# A nanobody against a stress-response A/B barrel protein

The starting design is a 121-residue nanobody set against a helical stretch of its target, a stress-response A/B barrel domain-containing protein from Bacteroidota. Structures and binding outcomes here are all computed, not measured.

Target sequence: MIHHIVMFKLSDTENRALKEHNKRELKKRLEALPPKIDVIRSMEVGINVKESPRAFDVVLVSTFDNLDDLETYRVHPAHQEVVSYVGQIREQTASVDYEM

Starting nanobody, numbered sequentially along its chain: QVQLQESGGGLVQAGGSLRLSCAASRSLSSIGAINWYRQPPGMQRELVATILYNGKTYYADSVKGRFTISRDRARNTVYLQMNSLKPEDTGVYYCNAIPRRYGSDPFPHYWGQGTQVTVSS

The two are predicted to dock like this:
């Protein structure tokens, strides 16, 4: 079982209302992936509720059977649409992939 | 680095067929996905078809049943067979590759220069 964790820090490119919209839109787009991508075993998306100097804005917590399934997910066209959107709104991402 | 060269575009009447080719400079086994995009006149590029490294294929709804993506691993080439062409299929068709990687983010995409497809009514 592969755990795929991604944290997103979104850009402050406009007003705060736009940033809050982008968090919700990212969550919506990520949560639409499991019905389209059969290798996703589980997926949860959280929006950060505690401000701090080190905090990111959105977290993806997902699982896959193995690294080959994670690669299938990575290159899947539905996921690639989300990657394109993320590229427009992110300042920074961080990720950890681990086995349990 | 992946270099991609498209060929096979041209002028065709509605109802006709064309086959596009995308030759890759690397083994297809090192490429995670090959995509065909098209850019209609005055519009943004849109995804048309995808073939993954494991052979799985995906199509836009507008072309499903008419277009078929396939590959020849020995020639490092991906094809787009386009049947029952319509004037709305007119545009520049681009080959796009995503190399295989394990781990996360961000994914470089490599693009060909495009080939024109014109479908006359």
């Amino acid at each position: 079982m592969i755990h795929h964790i991604v944290m997103f820090k979104l850009s402050d490119t406009e007003n705060r209302a736009l940033k809050e919209h982008n968090k919700r839109e990212l969550k919506k787009r990520l949560e639409a992936l499991p019905p389209k991508i059969d290798v996703i075993r589980s997926m949860e998306v959280g929006i950060n509720v505690k401000e701090s100097p080190r905090a990111f804005d959105v977290v993806l917590v997902s699982t896959f059977d193995n690294l080959d399934d994670l690669e299938t997910y990575r290159v899947h066209p539905a996921h690639q649409e989300v990657v394109s959107y993320v590229g427009q709104i992110r300042e920074q991402t961080a990720s950890v992939d681990y086995e349990m | 680095q992946v270099q991609l060269q498209e060929s096979g575009g041209g002028l065709v009447q509605a109802g006709g067929s064309l086959r596009l080719s995308c030759a890759a400079s690397r083994s297809l086994s090192s490429i995670g996905a090959i995509n065909w995009y098209r850019q209609p006149p005055g519009m943004q590029r849109e995804l048309v078809a995808t073939i993954l490294y494991n052979g799985k294929t995906y199509y836009a709804d507008s072309v499903k049943g008419r277009f078929t993506i396939s590959r020849d691993r020995a020639r490092n080439t991906v094809y787009l067979q386009m049947n029952s062409l319509k004037p709305e299929d007119t545009g520049v068709y681009y080959c796009n590759a995503i190399p295989r990687r394990y781990g996360s983010d961000p994914f470089p995409h490599y693009w060909g220069q495009g080939t024109q497809v014109t479908v006359s009514s």

The binder's CDR1 and CDR2 loops cover the target's Val75 and Pro77, with CDR2 also reaching Asp68, Glu71 and Thr72. CDR3 runs past the target's Arg74 and Gln80. Each step swaps binder residues in the baseline, the best design so far.

## Step 1: leucine 52 to isoleucine

Leu52, in CDR2, packs against the target's Val75. According to the structural model, the swap increases binding, and Ile52 enters the baseline. It keeps that hydrophobic contact, while the binder's Asn35 gains a hydrogen bond to the target's Gln80 and other contacts lapse. These exchanges do not clearly explain the gain.

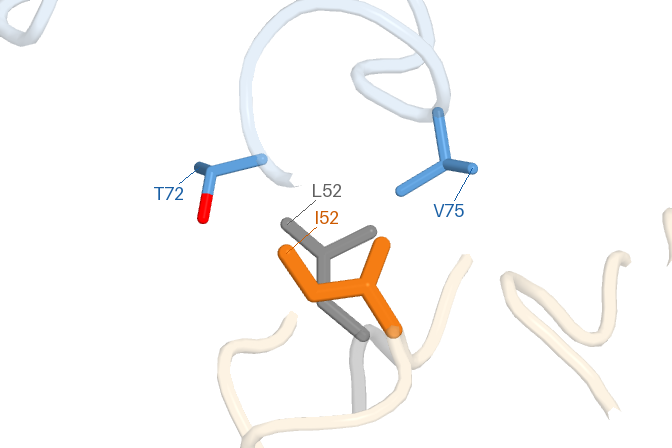
Leucine 52 to isoleucine beside the target's Thr72 and Val75, with the old side chain gray, the new one orange and target residues blue. These views use one predicted model apiece and draw its polar contacts as dashes; the text goes by what most predictions agree on, which may be fewer bonds.

## Step 2: glycine 32 to arginine, isoleucine 98 to leucine, proline 106 to glycine

Gly32, in CDR1, grazes the target's Glu71 and Val75. In CDR3, Ile98 rests on the target's Gln80 and Pro106 has no steady partner. Predicted binding is greatly weakened, and the binder cannot be placed reliably. Arginine may crowd the interface, but the swaps are not separated.

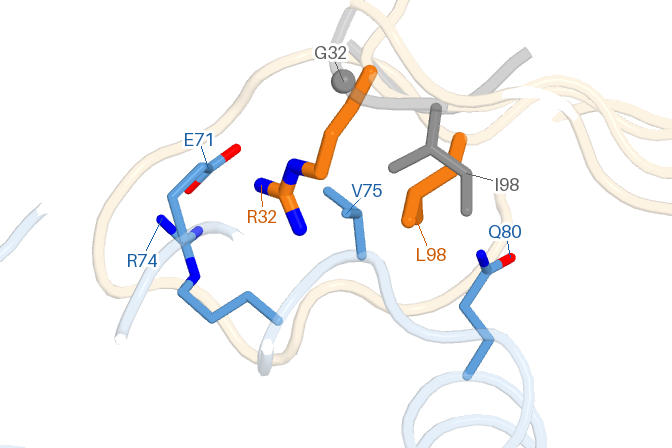
Isoleucine 98 to leucine and glycine 32 to arginine, near the target's Glu71, Arg74, Val75 and Gln80.

## Step 3: isoleucine 52 to glutamine, phenylalanine 107 to leucine

Ile52 covers the target's Val75, and CDR3's Phe107 lies against its Arg74, Gln80 and Val83. The binder is predicted to end up binding far worse, with no dependable pose. A polar amide may suit valine poorly, though either swap could be responsible.

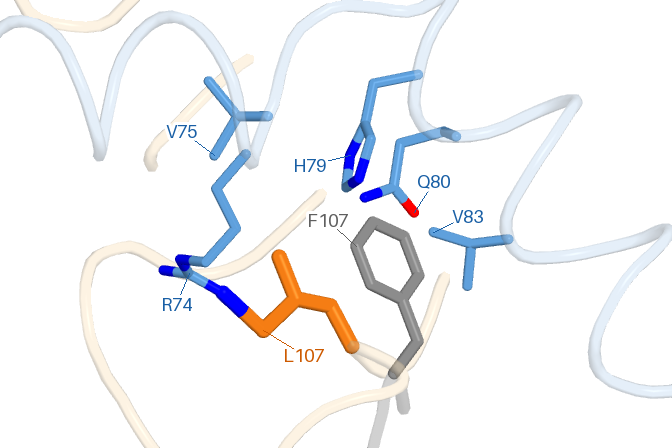
Phenylalanine 107 to leucine, near the target's Arg74, Gln80 and Val83.

## Step 4: asparagine 35 to leucine, threonine 50 to phenylalanine, isoleucine 98 to valine

Asn35, in CDR1, hydrogen-bonds to the target's Gln80, which Ile98 also touches. Thr50, in CDR2, meets the target's Pro77. Much predicted affinity is lost, and the placement becomes uncertain. Leucine cannot keep the hydrogen bond, and phenylalanine may be too bulky.

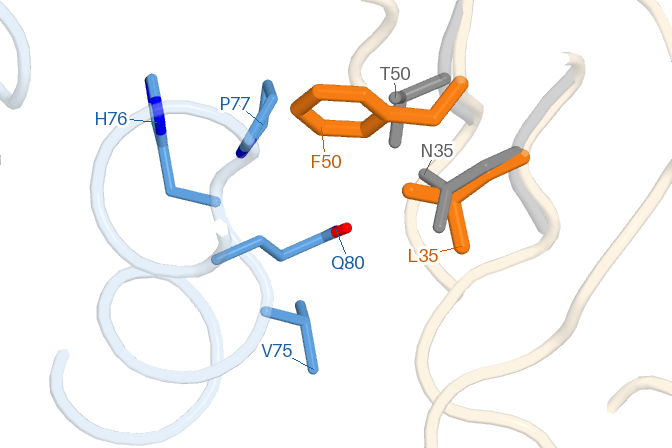
Threonine 50 to phenylalanine and asparagine 35 to leucine, laid onto the earlier pose near the target's Pro77 and Gln80.

## Step 5: glycine 32 to leucine

Gly32 only brushes the target's Glu71 and Val75. Modelled recognition is far poorer in this variant, with no convincing pose. Since this swap acts alone, the position probably lacks room for a large side chain or needs glycine's backbone freedom.

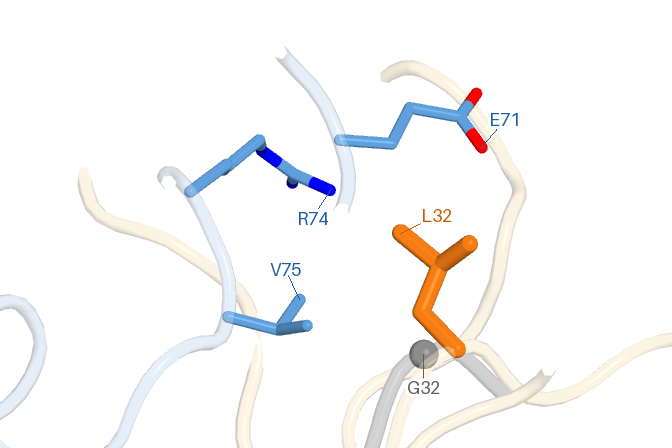
Glycine 32 to leucine, near the target's Glu71, Arg74 and Val75.

## Step 6: glycine 32 to lysine, tyrosine 53 to aspartate, asparagine 54 to glycine

Gly32 sits by the target's Glu71 and Val75. In CDR2, Tyr53 leans on that glutamate and hydrogen-bonds to the target's Thr72 and Asp68 backbone, while Asn54 skims Thr72. The computed call is strongly unfavorable, and no reliable complex emerges. Crowding at 32 could suffice, and aspartate may also be repelled by this acidic patch.

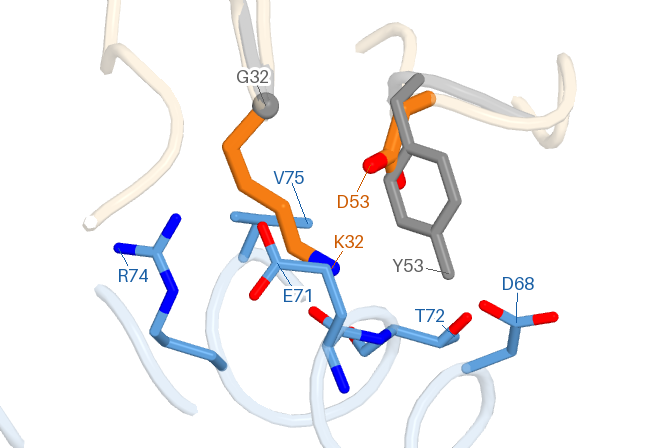
Glycine 32 to lysine and tyrosine 53 to aspartate, laid onto the earlier pose near the target's Asp68, Glu71 and Val75.

## Step 7: tyrosine 53 to arginine

Tyr53 spans the target's Asp68, Glu71 and Thr72. According to the model, the swap decreases binding. Arg53 finds no steady partner despite the nearby acids, and the binder's Asn35 and Phe107 lose contacts. A flat ring apparently suits this helix face better than a flexible, charged chain.

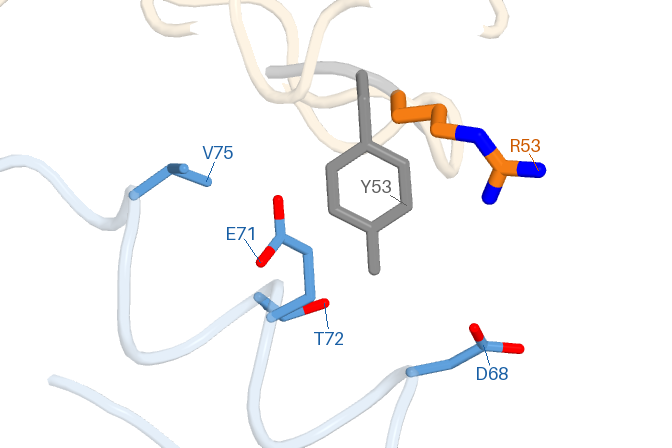
Tyrosine 53 to arginine, near the target's Asp68, Glu71 and Thr72.

## Step 8: asparagine 35 to arginine, tyrosine 58 to serine

Asn35 bonds to the target's Gln80, and CDR2's Tyr58 covers its His76 and Pro77. Predicted binding is much weakened, and the pose is unresolved. Arginine may be too long, or serine too small to cover the proline.

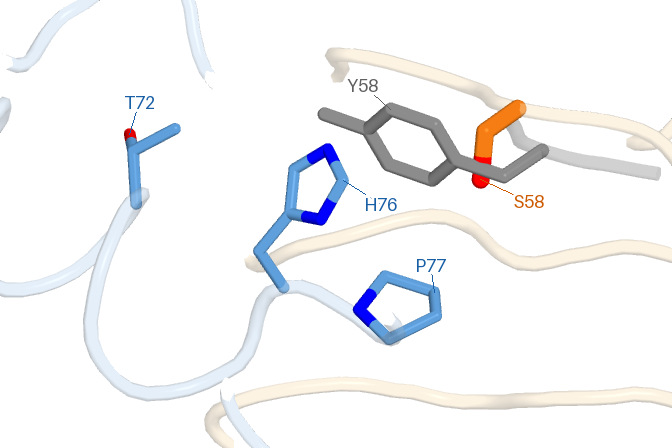
Tyrosine 58 to serine, near the target's His76 and Pro77.

## Step 9: glycine 32 to valine, arginine 100 to tyrosine

Gly32 grazes the target's Glu71 and Val75, and CDR3's Arg100 its Glu71 and Arg74. The binder is expected to bind far worse and has no trustworthy placement. This fits a need for glycine at 32, although losing a positive charge near the target's acids may contribute.

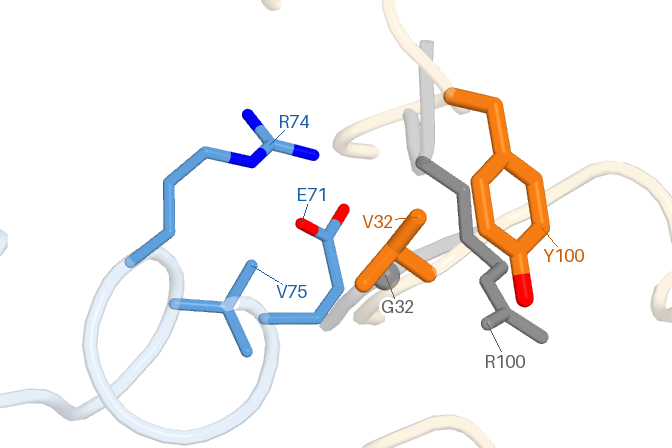
Glycine 32 to valine and arginine 100 to tyrosine, near the target's Glu71, Arg74 and Val75.

## Step 10: asparagine 35 to phenylalanine, tyrosine 53 to arginine

Asn35 bonds to the target's Gln80, and Tyr53 lies along its Asp68, Glu71 and Thr72. Predicted affinity falls sharply. Phe35 presses against Gln80 without the hydrogen bond, and Arg53 again goes unpartnered. The loss exceeds that from Arg53 alone, suggesting that the ring at 35 adds a penalty.

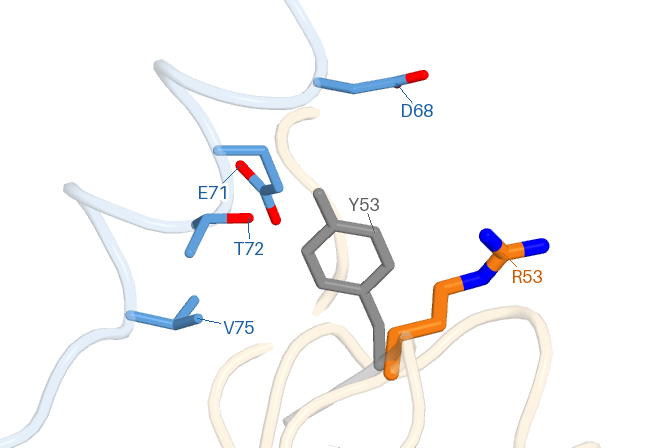
Tyrosine 53 to arginine, beside the target's Asp68, Glu71, Thr72 and Val75.

## Step 11: tyrosine 53 to asparagine, tyrosine 102 to tryptophan

Tyr53 engages the target's Asp68, Glu71 and Thr72, while CDR3's Tyr102 has no steady contact. Modelled recognition is poorer. Trp102 reaches the target's Leu67, but Asn53 holds nothing consistently. The new hydrophobic contact seemingly cannot offset the missing ring.

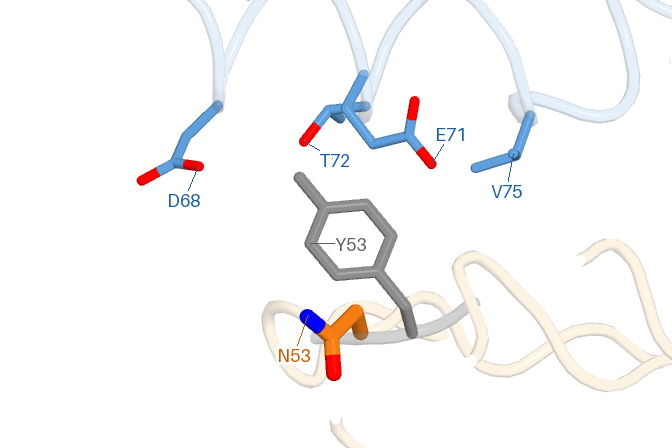
Tyrosine 53 to asparagine, near the target's Asp68, Glu71 and Thr72.

## Step 12: arginine 101 to glycine, proline 106 to alanine

In CDR3, Arg101 brushes the target's Arg74, and Pro106 has no regular partner. The computed call is favorable, and both swaps join the baseline. The Gly101 backbone hydrogen-bonds to the target's Glu71, Ala106 grazes Arg74, and the binder's framework Leu47 meets the target's Pro77. Relieved charge repulsion or a more pliable loop could explain the gain, but neither swap is tested alone.

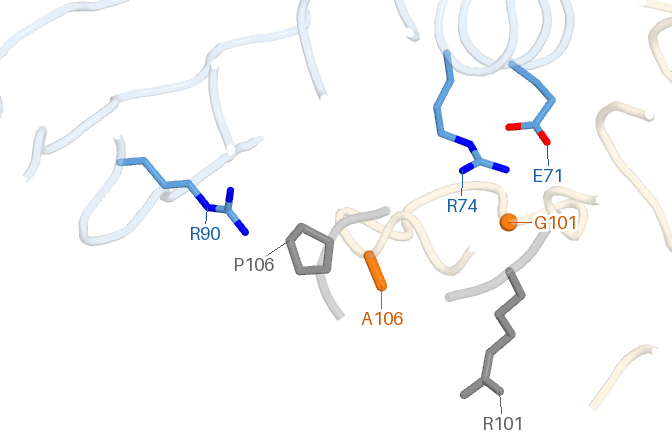
Arginine 101 to glycine and proline 106 to alanine, near the target's Glu71, Arg74 and Arg90.

## Step 13: alanine 106 to glutamate

Ala106 lightly touches the target's Arg74. According to the model, the swap decreases binding. Glu106 only skims the target's Arg90, and the binder's Asn35 loses its bond to the target's Gln80. The charge may be costly to accommodate without a salt bridge.

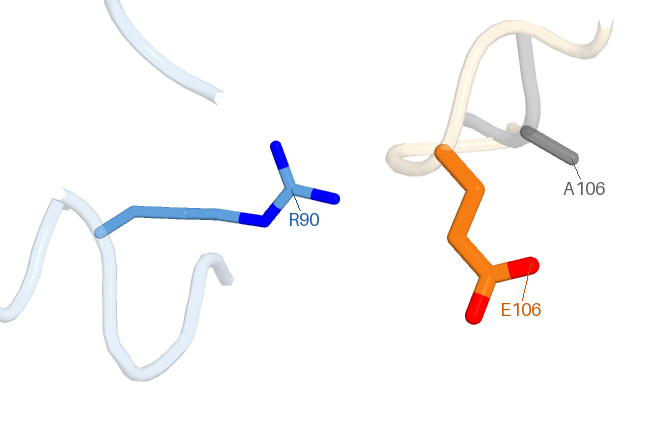
Alanine 106 to glutamate, near the target's Arg90.

## Step 14: tyrosine 53 to arginine, isoleucine 98 to leucine

Tyr53 now hydrogen-bonds to the target's Asp68 and Thr72 and lies against its Asp68, Glu71 and Val75. Ile98 meets the target's Gln80. Predicted binding is greatly weakened. Leu98 spreads onto the target's Arg74 and Val75, but Arg53 is unengaged and the binder's Arg100 loses a salt bridge to Asp68. The missing ring likely contributes.

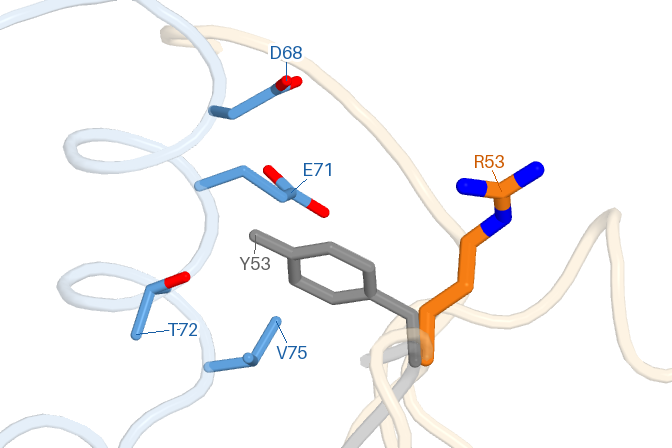
Tyrosine 53 to arginine, with the target's Asp68, Glu71, Thr72 and Val75.

## Step 15: asparagine 35 to threonine, tyrosine 53 to glycine, arginine 100 to lysine

Asn35 bonds to the target's Gln80, Tyr53 covers the patch around its Glu71, and Arg100 forms a salt bridge with its Asp68. The binder is predicted to bind far worse. Thr35 and Lys100 make only glancing contacts, Gly53 makes no steady one, and Gly101 loses its backbone bond. The damage may be cumulative.

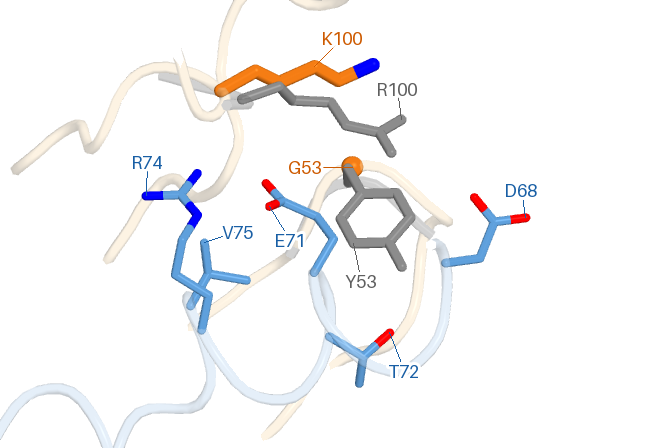
Tyrosine 53 to glycine and arginine 100 to lysine, near the target's Asp68, Glu71 and Arg74.

## Step 16: tyrosine 53 to leucine, phenylalanine 107 to valine

Tyr53 lies across the target's Asp68, Glu71, Thr72 and Val75, and Phe107 against its Arg74, Gln80 and Val83. Predicted affinity is reduced. Leu53 finds no lasting contact, and Val107 only grazes Arg74. Hydrophobicity alone seems insufficient at 53, though the second swap clouds the comparison.

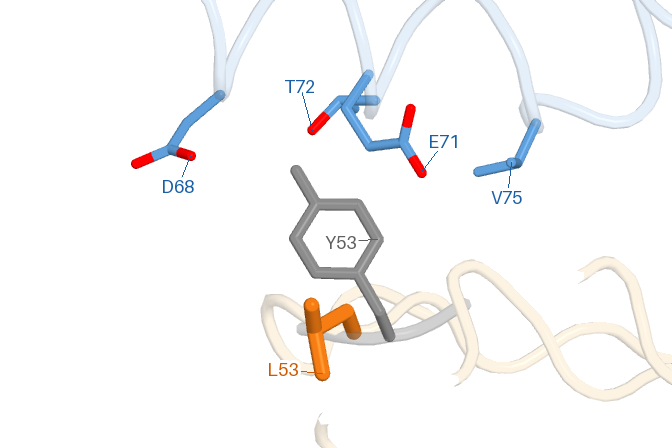
Tyrosine 53 to leucine, near the target's Asp68, Glu71 and Thr72.

## Step 17: tyrosine 53 to phenylalanine, glycine 101 to alanine, phenylalanine 107 to glycine

Tyr53 bonds to the target's Asp68 and Thr72, the Gly101 backbone bonds to its Glu71, and Phe107 covers its Arg74, Gln80 and Val83. Modelled recognition is better, and all three swaps enter the baseline. Phe53 packs against Asp68, Glu71 and Thr72. Ala101 keeps the backbone bond and touches Arg74, while Gly107 has no steady contact and Asn35 loses its hydrogen bond. The ring at 53 appears to matter more than its hydroxyl, although no single swap can be credited.

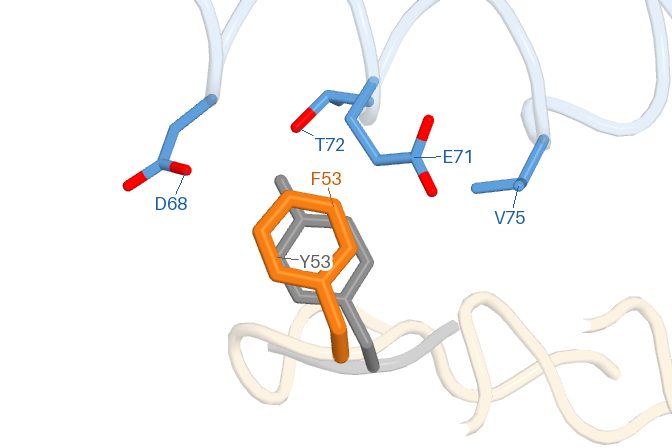
Tyrosine 53 to phenylalanine, near the target's Asp68, Glu71 and Thr72.

## Step 18: threonine 50 to tyrosine, asparagine 54 to tyrosine, glycine 103 to valine

Thr50 meets the target's Pro77, Asn54 hydrogen-bonds to its Thr72, and CDR3's Gly103 brushes its His4, Arg74 and Asp97. The computed call is strongly unfavorable, leaving no dependable pose. Every swap adds bulk, so crowding is plausible.

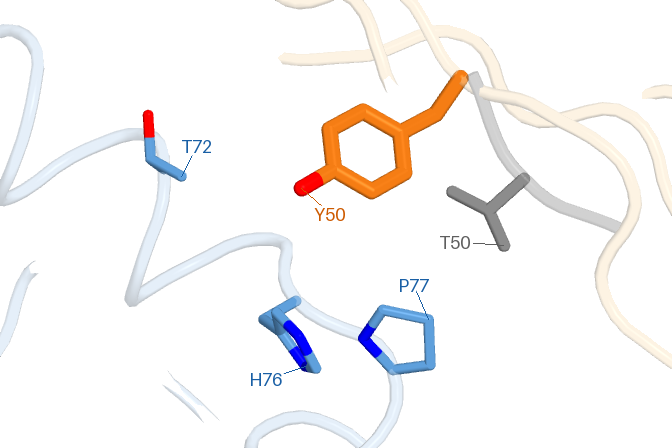
Threonine 50 to tyrosine, near the target's Thr72, His76 and Pro77.

## Step 19: alanine 101 to glycine

Ala101 touches the target's Arg74 and bonds through its backbone to the target's Glu71. According to the model, binding is about unchanged, so the baseline keeps alanine. Gly101 preserves the backbone bond, suggesting that the methyl adds little and that the gain in step 17 comes from Phe53, Gly107 or both.

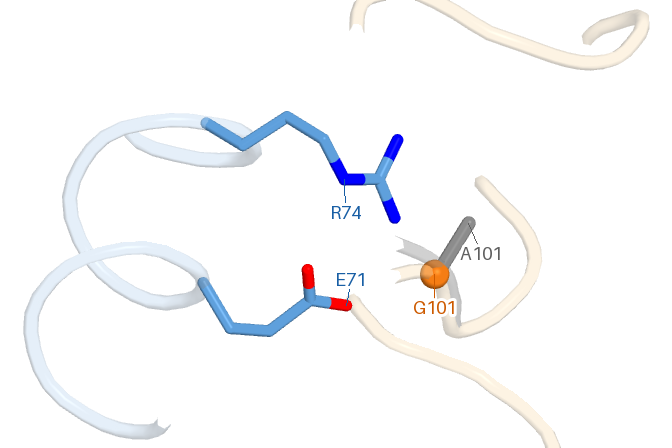
Alanine 101 to glycine, near the target's Glu71 and Arg74.

## The final design and what the target wants

The best design comes from step 17 and carries Ile52, Phe53, Ala101, Ala106 and Gly107. It is predicted to bind far better than the start, with a confidently modelled interface.

Final nanobody: QVQLQESGGGLVQAGGSLRLSCAASRSLSSIGAINWYRQPPGMQRELVATIIFNGKTYYADSVKGRFTISRDRARNTVYLQMNSLKPEDTGVYYCNAIPRAYGSDAGPHYWGQGTQVTVSS

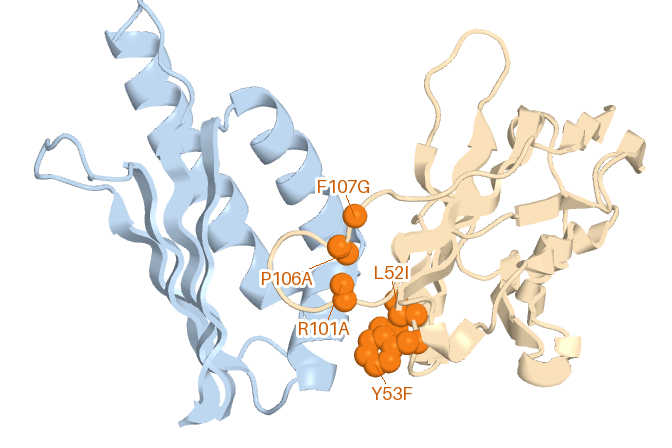
The final complex, with the target pale blue, the binder pale orange and side chains that differ from the start as orange spheres.

The predictions favor an aromatic ring at binder position 53, against the target's Asp68, Glu71 and Thr72. The target's Val75 takes compact hydrophobic residues, namely the binder's Ala33, Ile52 and Ile98, and its Pro77 is covered by the binder's Leu47, Thr50 and Tyr58. The binder's Asn54 hydrogen-bonds to the target's Thr72.

In CDR3, the models favor arginine at 100 for salt bridges to the target's Asp68 and Glu71, with Tyr102 against the target's Leu67. The backbone at 99 and 101 bonds to the target's Arg74 and Glu71 respectively. Glycine or alanine serves at 101, and small residues suffice at 106 and 107.

The predictions argue against replacing the binder's Gly32, putting a nonaromatic residue at 53 or placing glutamate at 106. Bulky side chains at 35 and 50 also look unfavorable, though these appear only alongside other swaps.